Target, a putative pre-16S rRNA nuclease from a Porticoccaceae bacterium: MPRDARCQALIGFDFGLKRIGVATANITAKIATPLIVLNAKNGVPDWRSVSRIIDEWSPDLLVIGLPLNMDDSDGELSGRAKKFARQLSARFNKRAVMVDERLSSHEATKFRPSGKLDDLAAAFILETWLNAPSSASNP
Starting binder, an 88-residue minibinder: MFEGLSEEERRRKALELLRDAARRTAERLAEKYGSKHASLLREIASLAYNSAFRQLAYVSEENLEEFVEQAEEQIERSVERYFLRLLQ

This is the structural model for those sequences.
């Protein structure tokens, strides 16, 4: 489908050490779509798979979740997510931004152990950015 | 929806409304598609609520009522859409 000049593509990532969820969004429609869950080895995906996704979608912005602890402290995982975002930006010459992934106090104990929802989590990361772009920070 | 509330009370009420919308959506969809899906629907609804929760922090006081109305509708659409995608 030809792309509308006003319609820009986004790719979102739910970073994890074993799996990375990927989603896409159309900025005009403000609707994100889960795409795929990539395997990762210690936070490193098959970069060829990432390259194919970026080539296909030609995103104008990459959005990566920033997994902070519930007390706002950085942990090793948040540092790894920032490194992943910087690697994406450098490898593909695309701007990357981070969106806070903290859960609400009512959902503090909720985790996603199954992994089959990682691309859906990436879709909601994109929805957060689409509806509150000022929430983003630089990696 | 926020008559007589302080700024802090209005934001707390907004969160309650969004949480209730997510809960009602998951319950309604479980009735519609089958109770065996209730756990998955609650999981999807929790993701939708968390996204709305994060967005609320960036909504100005004057836009709060409009935000809640739009977010309730988005929660309803997103949870059903993503649930149906996972079935297929």
């Amino acid at each position: 489908m030809p792309r509308d000049a006003r319609c820009q593509a986004l790719i979102g990532f739910d970073f994890g050490l074993k799996r990375i969820g990927v989603a896409t969004a159309n900025i005009t429609a403000k609707i994100a779509t889960p795409l795929i869950v990539l395997n990762a080895k210690n936070g490193v995906p098959d970069w060829r798979s990432v390259s194919r996704i970026i080539d296909e979608w030609s995103p104008d912005l990459l959005v990566i979740g920033l997994p902070l602890n519930m007390d706002d402290s950085d942990g090793e995982l948040s540092g790894r997510a920032k490194k992943f975002a910087r690697q994406l930006s450098a490898r593909f010459n695309k701007r990357a931004v981070m969106v806070d992934e903290r859960l609400s106090s009512h959902e503090a104990t909720k985790f996603r152990p199954s992994g089959k929802l990682d691309d859906l989590a990436a879709a909601f990361i994109l929805e957060t950015w689409l509806n509150a772009p000022s929430s983003a920070s630089n990696p | 929806m926020f008559e007589g509330l302080s700024e802090e009370e209005r934001r707390r009420k907004a969160l309650e409304l969004l949480r209730d919308a997510a809960r009602r959506t998951a319950e309604r969809l479980a009735e519609k598609y089958g109770s065996k899906h209730a756990s998955l629907l609650r999981e999807i609804a929790s993701l939708a609520y968390n996204s709305a929760f994060r967005q609320l922090a960036y909504v100005s006081e004057e836009n709060l009522e409009e935000f809640v109305e739009q977010a309730e509708e988005q929660i309803e659409r997103s949870v059903e859409r993503y649930f149906l995608r996972l079935l297929q």

The site on the target is a greasy patch with a charged rim. Leu117, Leu120, Ala121, Ala123 and Phe124 form the patch, with Pro34 on a neighboring strand. Around it lie the acids Asp100, Glu101, Glu107 and Glu127, and the bases Arg102 and Lys110. The binder meets this surface mainly with helix 2, where Leu40, Ile44, Leu47 and Ala48 cover the patch and Tyr49 to Tyr58 run on along the rim. Helix 3 adds a second line of contacts through Gln74, Ser78, Tyr82 and Arg85.

Every structure and every binding effect described here is computed, not measured in a laboratory. Each mutant is compared with the template, the best design so far, which at first is the starting binder.

What happens if helix 2 takes Asn50Lys and Gln55Glu while helix 3 takes Arg85His?

Prediction: computed binding barely moves, and the template stays. The binder's Asn50 only brushes Ser104, whereas Lys50 pairs with the oppositely charged Glu101 and rests on Leu103. Glu55 keeps its hydrogen bond to Asn131 but leaves Ala132, and His85 stays against Pro34. The new charge pair may be offset by the binder's Arg19, which now sits near the target's Lys110, like charge facing like.

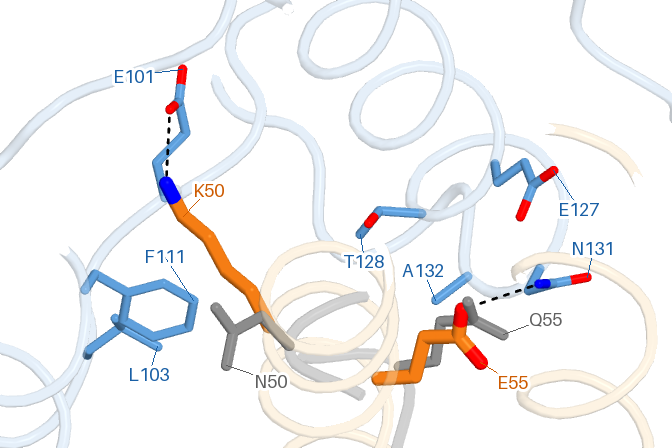
Asn50Lys and Gln55Glu near target residues Glu101, Leu103 and Asn131, with the old side chains gray, the new ones orange and the target's residues blue. Each close-up shows one of several predicted models, with close polar atoms joined by dashes; a bond that most other predictions lack is treated as absent in the text.

Can the binder take Arg12Glu and Arg19Phe on helix 1 with Arg77Glu on helix 3?

Prediction: a large loss, so the template is unchanged. None of these three arginines makes a steady contact with the target in the template, and the mutant has no reliably predicted placement. The contacts therefore don't explain the drop.

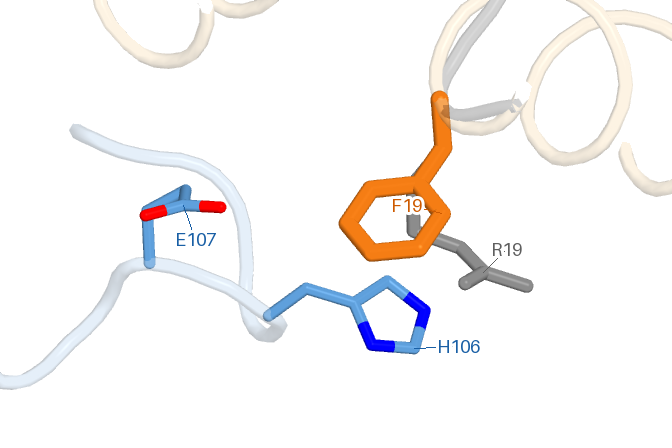
Arg19Phe laid onto the earlier design's pose, near target residues His106 and Glu107.

How does helix 2 respond to Glu43Gln, Asn50Asp and Ser51Val together?

Prediction: the mutant falls far behind the template, which is kept. In the template, Glu43 rests on Leu117, while Ser51 touches Phe124 and hydrogen-bonds to Thr128. How the mutant would sit is uncertain. One plausible factor is that valine has no hydroxyl with which to keep the Thr128 bond, but the three edits are not separated.

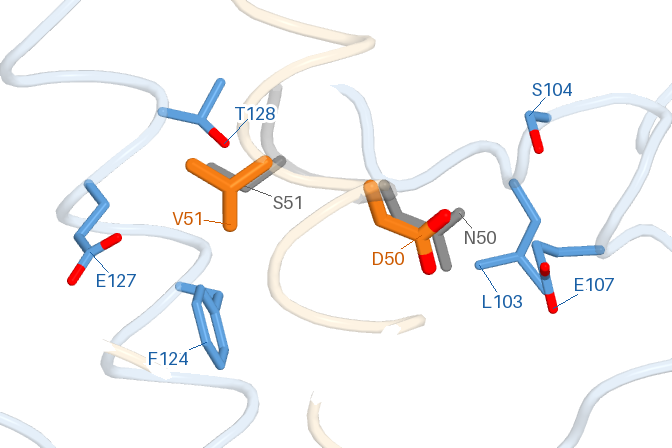
Asn50Asp and Ser51Val laid onto the earlier design's pose, near target residues Ser104, Phe124 and Thr128.

What if Arg12Glu on helix 1, Gln55Glu on helix 2 and Tyr82Phe on helix 3 arrive at once?

Prediction: computed binding goes down sharply, and none of the edits is carried forward. Tyr82 is a busy residue in the template: it lies against Pro34, Leu120, Ala123 and Phe124, and hydrogen-bonds to Glu127 and to the backbone of Ala32. Phenylalanine keeps the ring but lacks the hydroxyl, which may contribute. With no dependable pose for the mutant, that remains a guess.

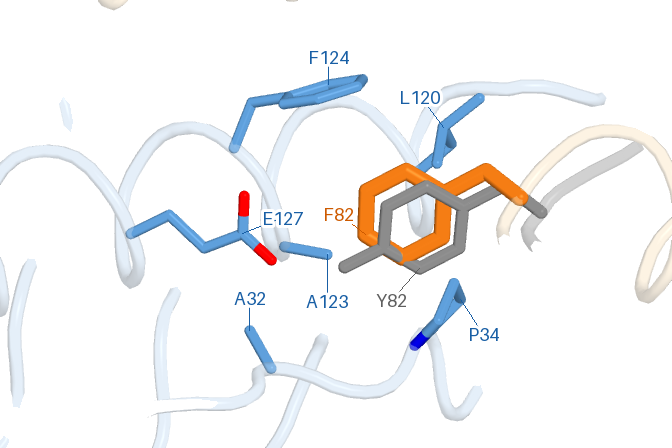
Tyr82Phe near target residues Ala32, Pro34, Phe124 and Glu127.

Does Tyr82Phe fare differently beside Arg81Val, also on helix 3, and Gln55Leu on helix 2?

Prediction: no, this too is a large loss, and the template holds. Gln55 touches Thr128, Asn131 and Ala132 in the template and hydrogen-bonds to Asn131, while Arg81 only grazes Ile31 and Ala32. Leucine cannot make the Asn131 bond with its side chain, a possible part of the cost. The mutant's own contacts can't be read with confidence.

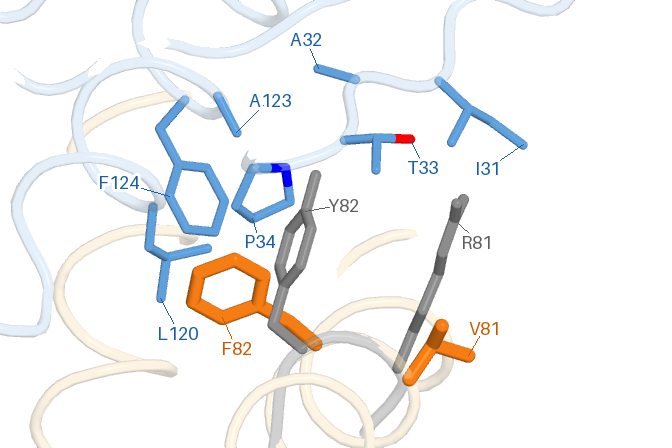
Arg81Val and Tyr82Phe laid onto the earlier design's pose, near target residues Ile31, Ala32, Pro34 and Phe124.

Can Arg54Tyr and Glu43Gln on helix 2 work with Arg81Gln on helix 3?

Prediction: the mutant underperforms heavily in silico, and the template remains. Arg54 rests on Glu101 and hydrogen-bonds to the backbone of Asp100 and Arg102. Tyrosine offers a single hydroxyl in place of arginine's several polar groups, so it may not replace those bonds. No trustworthy placement is available to check this.

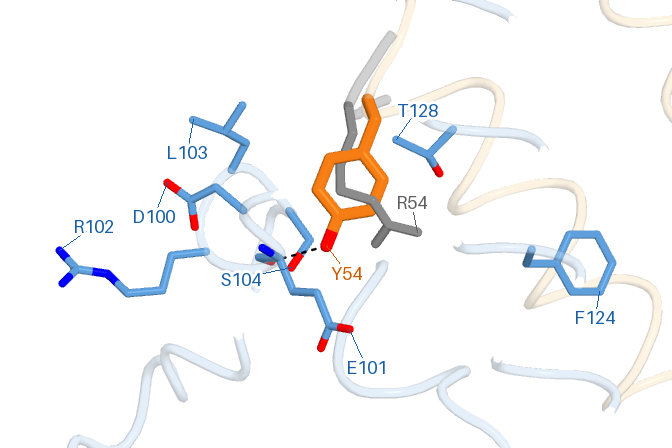
Arg54Tyr near target residues Asp100, Glu101 and Arg102.

What do two tryptophans do on helix 2, as Ser46Trp and Ser51Trp, alongside Tyr49Thr?

Prediction: a steep predicted loss, with nothing kept. Ser46 has no steady contact in the template, Tyr49 rests on Glu107, and Ser51 fits against Phe124 and bonds to Thr128. Tryptophan is far larger than serine, so crowding at position 51 is a reasonable suspicion. The model gives no clear pose that would confirm it.

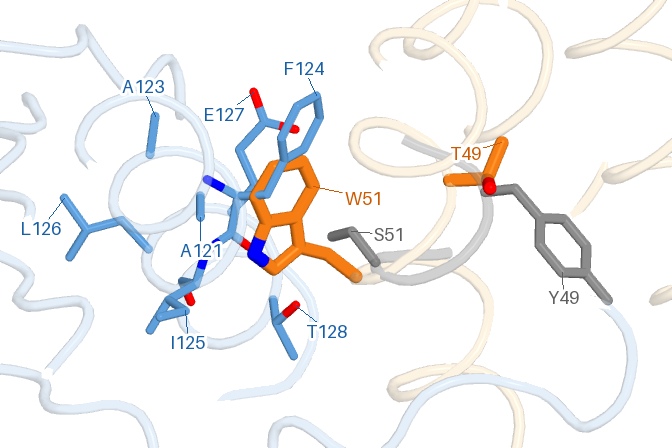
Tyr49Thr and Ser51Trp laid onto the earlier design's pose, near target residues Phe124, Glu127 and Thr128.

How about smaller side chains on helix 2, Ser46Gly and Tyr58Ala, with Tyr82Phe on helix 3?

Prediction: computed binding goes down plainly, so the template stands. Here the contacts are readable. Tyr58 covers Ala132, Ser134 and Ser135, but Ala58 only skims Ser135. Phe82 stays against Pro34, Leu120, Ala123 and Phe124 while losing the hydrogen bonds to Glu127 and the Ala32 backbone. Tyr49 gains Phe111, apparently too little to make up for the lost surface and polar contacts.

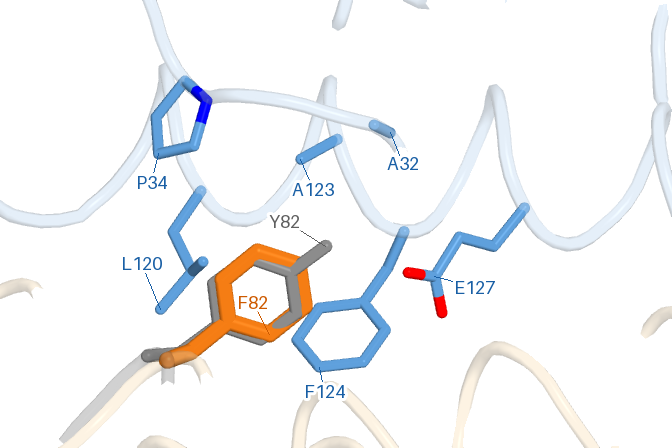
Tyr82Phe near target residues Pro34, Leu120, Phe124 and Glu127.

And if helix 3 carries Tyr82Glu, with Glu43Leu and Tyr49Thr on helix 2?

Prediction: another large drop, leaving the template as it was. The edit at 82 swaps an aromatic ring for a negative charge, beside the greasy patch and close to the target's Glu127. Repulsion between the two acids is a likely contributor. Even so, the other two edits also change contact residues, and the mutant's position is unclear.

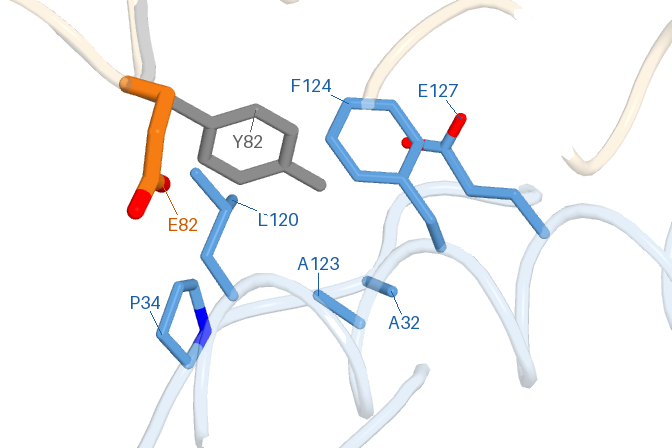
Tyr82Glu laid onto the earlier design's pose, near target residues Pro34, Phe124 and Glu127.

What becomes of helix 2 with Glu43Gln, Ser51Asn and Tyr58Ala?

Prediction: a clear loss, though not among the largest, and the template is retained. The template's contacts at stake are Glu43 on Leu117, Ser51 on Phe124 and Thr128, and Tyr58 on Ala132, Ser134 and Ser135. Alanine is much smaller than tyrosine, so lost coverage at 58 may matter. The new contacts are not predicted reliably.

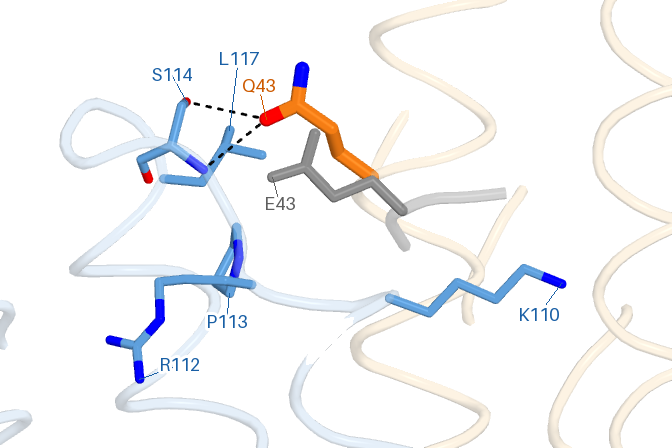
Glu43Gln near target residues Lys110, Ser114 and Leu117.

Is Leu47Ile tolerated on helix 2, next to Phe53Tyr and with Arg81Glu on helix 3?

Prediction: the mutant does far worse than the template, which carries on. Leu47 rests on Leu120 and Phe124, and Phe53 on Ser104. Isoleucine is as greasy as leucine but branches differently, so shape may count at 47. Arg81Glu also reverses a charge, and no confident structure separates the effects.

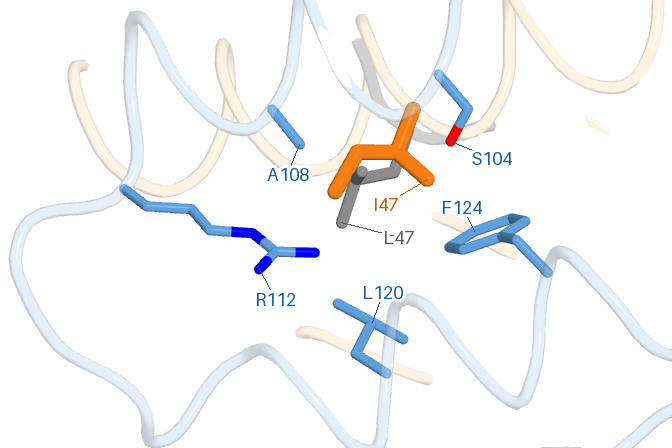
Leu47Ile near target residues Leu120 and Phe124.

Can helix 2 hold Ala48Val and Tyr49Ser while helix 3 holds Tyr82Ser?

Prediction: computed binding falls a long way, and the template is not replaced. Ala48 lies against Phe124, Tyr49 against Glu107, and Tyr82 against much of the patch. Serine at 82 keeps a hydroxyl but drops the aromatic ring, so lost greasy contact is a fair inference. The mutant's pose is too uncertain to test it.

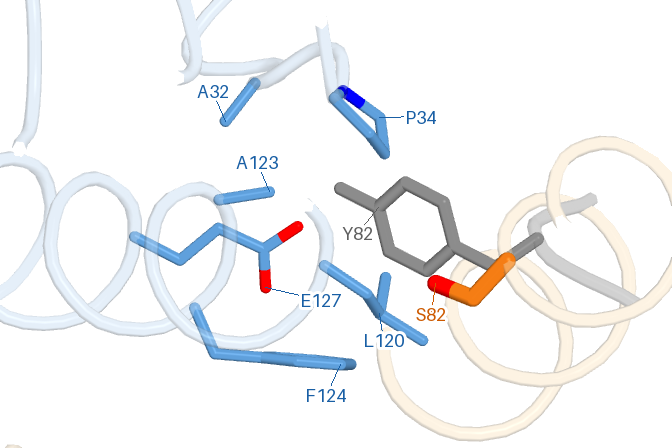
Tyr82Ser laid onto the earlier design's pose, near target residues Pro34, Leu120, Phe124 and Glu127.

What if Leu47 grows, as Leu47Phe, with Tyr58Arg on the same helix and Arg19Gln on helix 1?

Prediction: a large predicted loss, and the edits are dropped. Leu47 fits against Leu120 and Phe124 in the template, and phenylalanine is bulkier, so it may not fit the same space. Tyr58Arg also gives up an aromatic ring that covers Ala132, Ser134 and Ser135. The data don't divide the blame.

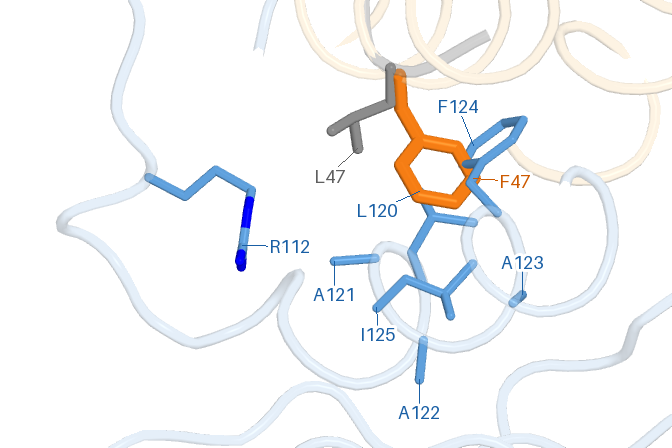
Leu47Phe laid onto the earlier design's pose, near target residues Leu120, Ala121 and Phe124.

What if Leu47 shrinks instead, as Leu47Val, with Glu43Ala on helix 2 and Gln74Asp on helix 3?

Prediction: the mutant is again far weaker in silico, so the template persists. Gln74 hydrogen-bonds to Glu127 in the template. Aspartate would bring a negative charge toward that acid, a plausible source of repulsion. Valine and alanine are also smaller than the residues they replace, and the mutant has no settled pose.

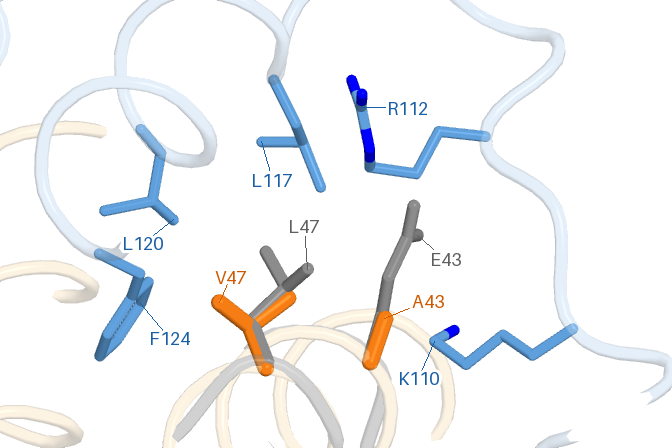
Glu43Ala and Leu47Val laid onto the earlier design's pose, near target residues Leu117, Leu120 and Phe124.

What do Asn50Lys and Arg54Gln on helix 2 do together with Arg85His on helix 3?

Prediction: a large gain, and all three edits enter the template. Lys50 forms a salt bridge with Glu101 and also rests on Leu68 and Phe111. Gln54 still touches Glu101 and hydrogen-bonds to its backbone, replacing Arg54's bonds to the backbone of Asp100 and Arg102. His85 keeps Pro34, and Tyr49 gains Phe111. The attraction between Lys50 and Glu101 probably helps, but it isn't the whole story: the first mutant shares Asn50Lys and Arg85His and gains nothing. The two differ only in Arg54Gln versus Gln55Glu, so either the former helps, the latter hurts, or both.

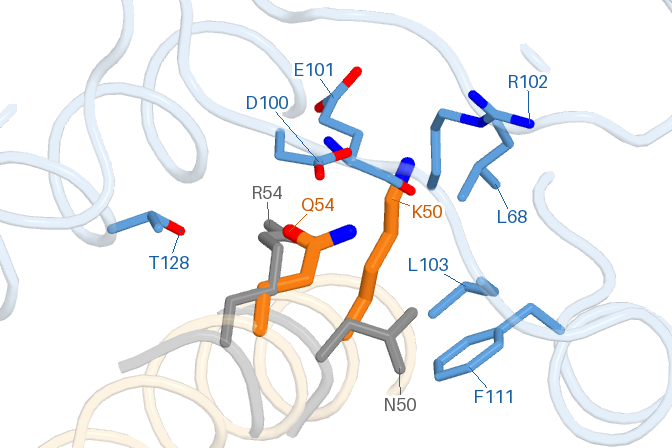
Asn50Lys and Arg54Gln near target residues Leu68, Glu101, Arg102 and Phe111.

On this updated template, what do Ala57Lys on helix 2 and Ser78Gln and Tyr82Phe on helix 3 do?

Prediction: the mutant outperforms the template by a plain margin, and its three edits are carried forward. Ala57 has no steady contact, while Lys57 forms a salt bridge with Asp100. Gln78 keeps Ser78's contact with Phe124 and hydrogen bond to Glu127. Phe82 loses the hydrogen bonds to Glu127 and the Ala32 backbone but stays on Pro34, Leu120, Ala123 and Phe124. The new charge pair may outweigh those losses, though no mutant tests it alone.

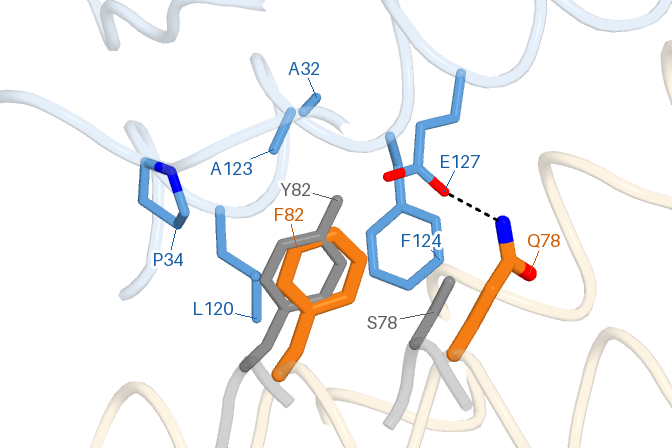
Ser78Gln and Tyr82Phe near target residues Pro34, Leu120, Phe124 and Glu127.

Can helix 2 now accept Glu43Asp and Gln54Phe, with Leu86Phe on helix 3?

Prediction: computed binding goes down clearly, and the template keeps its place. Glu43 hydrogen-bonds to Ser114 and rests on Leu117, but the shorter Asp43 barely reaches either. Phe54 touches Glu101, Arg102 and Leu103 yet gives up Gln54's hydrogen bonds to the backbone of Glu101 and Arg102, which its side chain cannot make. Phe86 sits on Leu120. Elsewhere, Lys57 loses its salt bridge with Asp100. Lost polar contacts are the likeliest reason.

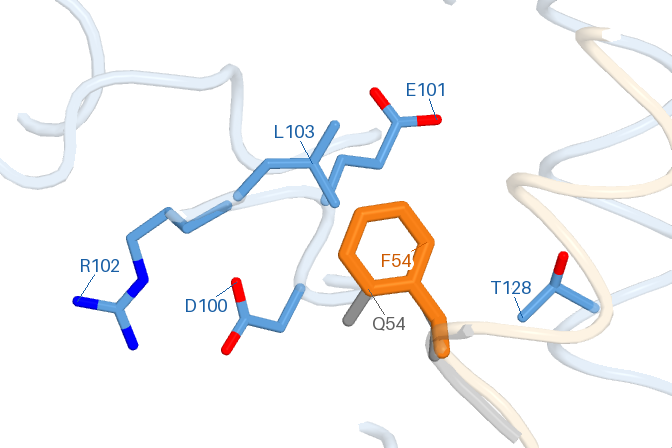
Gln54Phe near target residues Asp100, Glu101, Arg102 and Leu103.

The best design overall is therefore the starting binder with Asn50Lys, Arg54Gln, Ala57Lys, Ser78Gln, Tyr82Phe and Arg85His, and its predicted gain over the start is large: MFEGLSEEERRRKALELLRDAARRTAERLAEKYGSKHASLLREIASLAYKSAFQQLKYVSEENLEEFVEQAEEQIERQVERFFLHLLQ

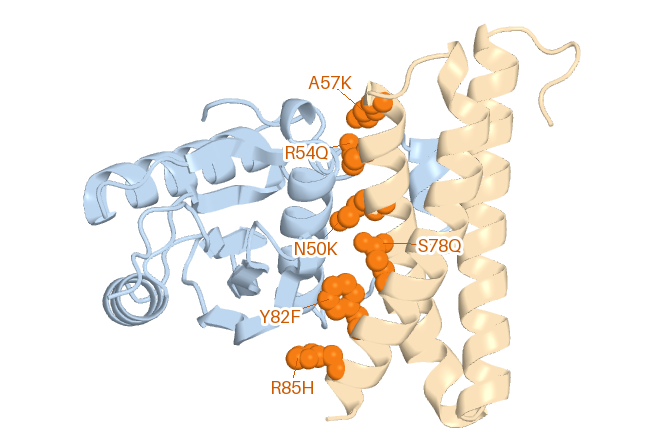
The whole final complex, with the target pale blue, the binder pale orange and the side chains that differ from the start shown as orange spheres.

What does this target want from a binder, as far as the predictions go? At the center, they favor a greasy helix 2 face: Leu40, Ile44, Leu47 and Ala48 against Leu117, Leu120 and Phe124. Isoleucine, phenylalanine and valine at 47 all appear in mutants that lose heavily, so leucine is the safer choice, though each came with other edits.

Along the acidic rim, the favored side chains are positive. Lys50 faces Glu101, Lys57 faces Asp100, and in the final model Arg19 and Arg81 pair with Glu107 and Glu127. Acids near these spots look risky: Asn50Asp, Arg81Glu and Gln74Asp all sit in losing mutants.

Position 54 favors a polar side chain that can bond to the backbone of the 100–102 stretch. Glutamine is in the best design, while tyrosine and phenylalanine come with losses. Glu43 is worth keeping, since glutamine, leucine, alanine and aspartate all appear in weaker mutants. So is the small Ser51, whose replacements by valine, tryptophan and asparagine fare no better. Tyr58 also looks useful as a broad cover at the edge.

Position 82 wants an aromatic ring. Glutamate and serine come with large losses. Phenylalanine is less clear-cut, losing in three mutants and winning in one, so its value seems to depend on its companions. Most edits were tested in threes, so these are leanings rather than rules, and whether any of these designs truly binds is still unknown.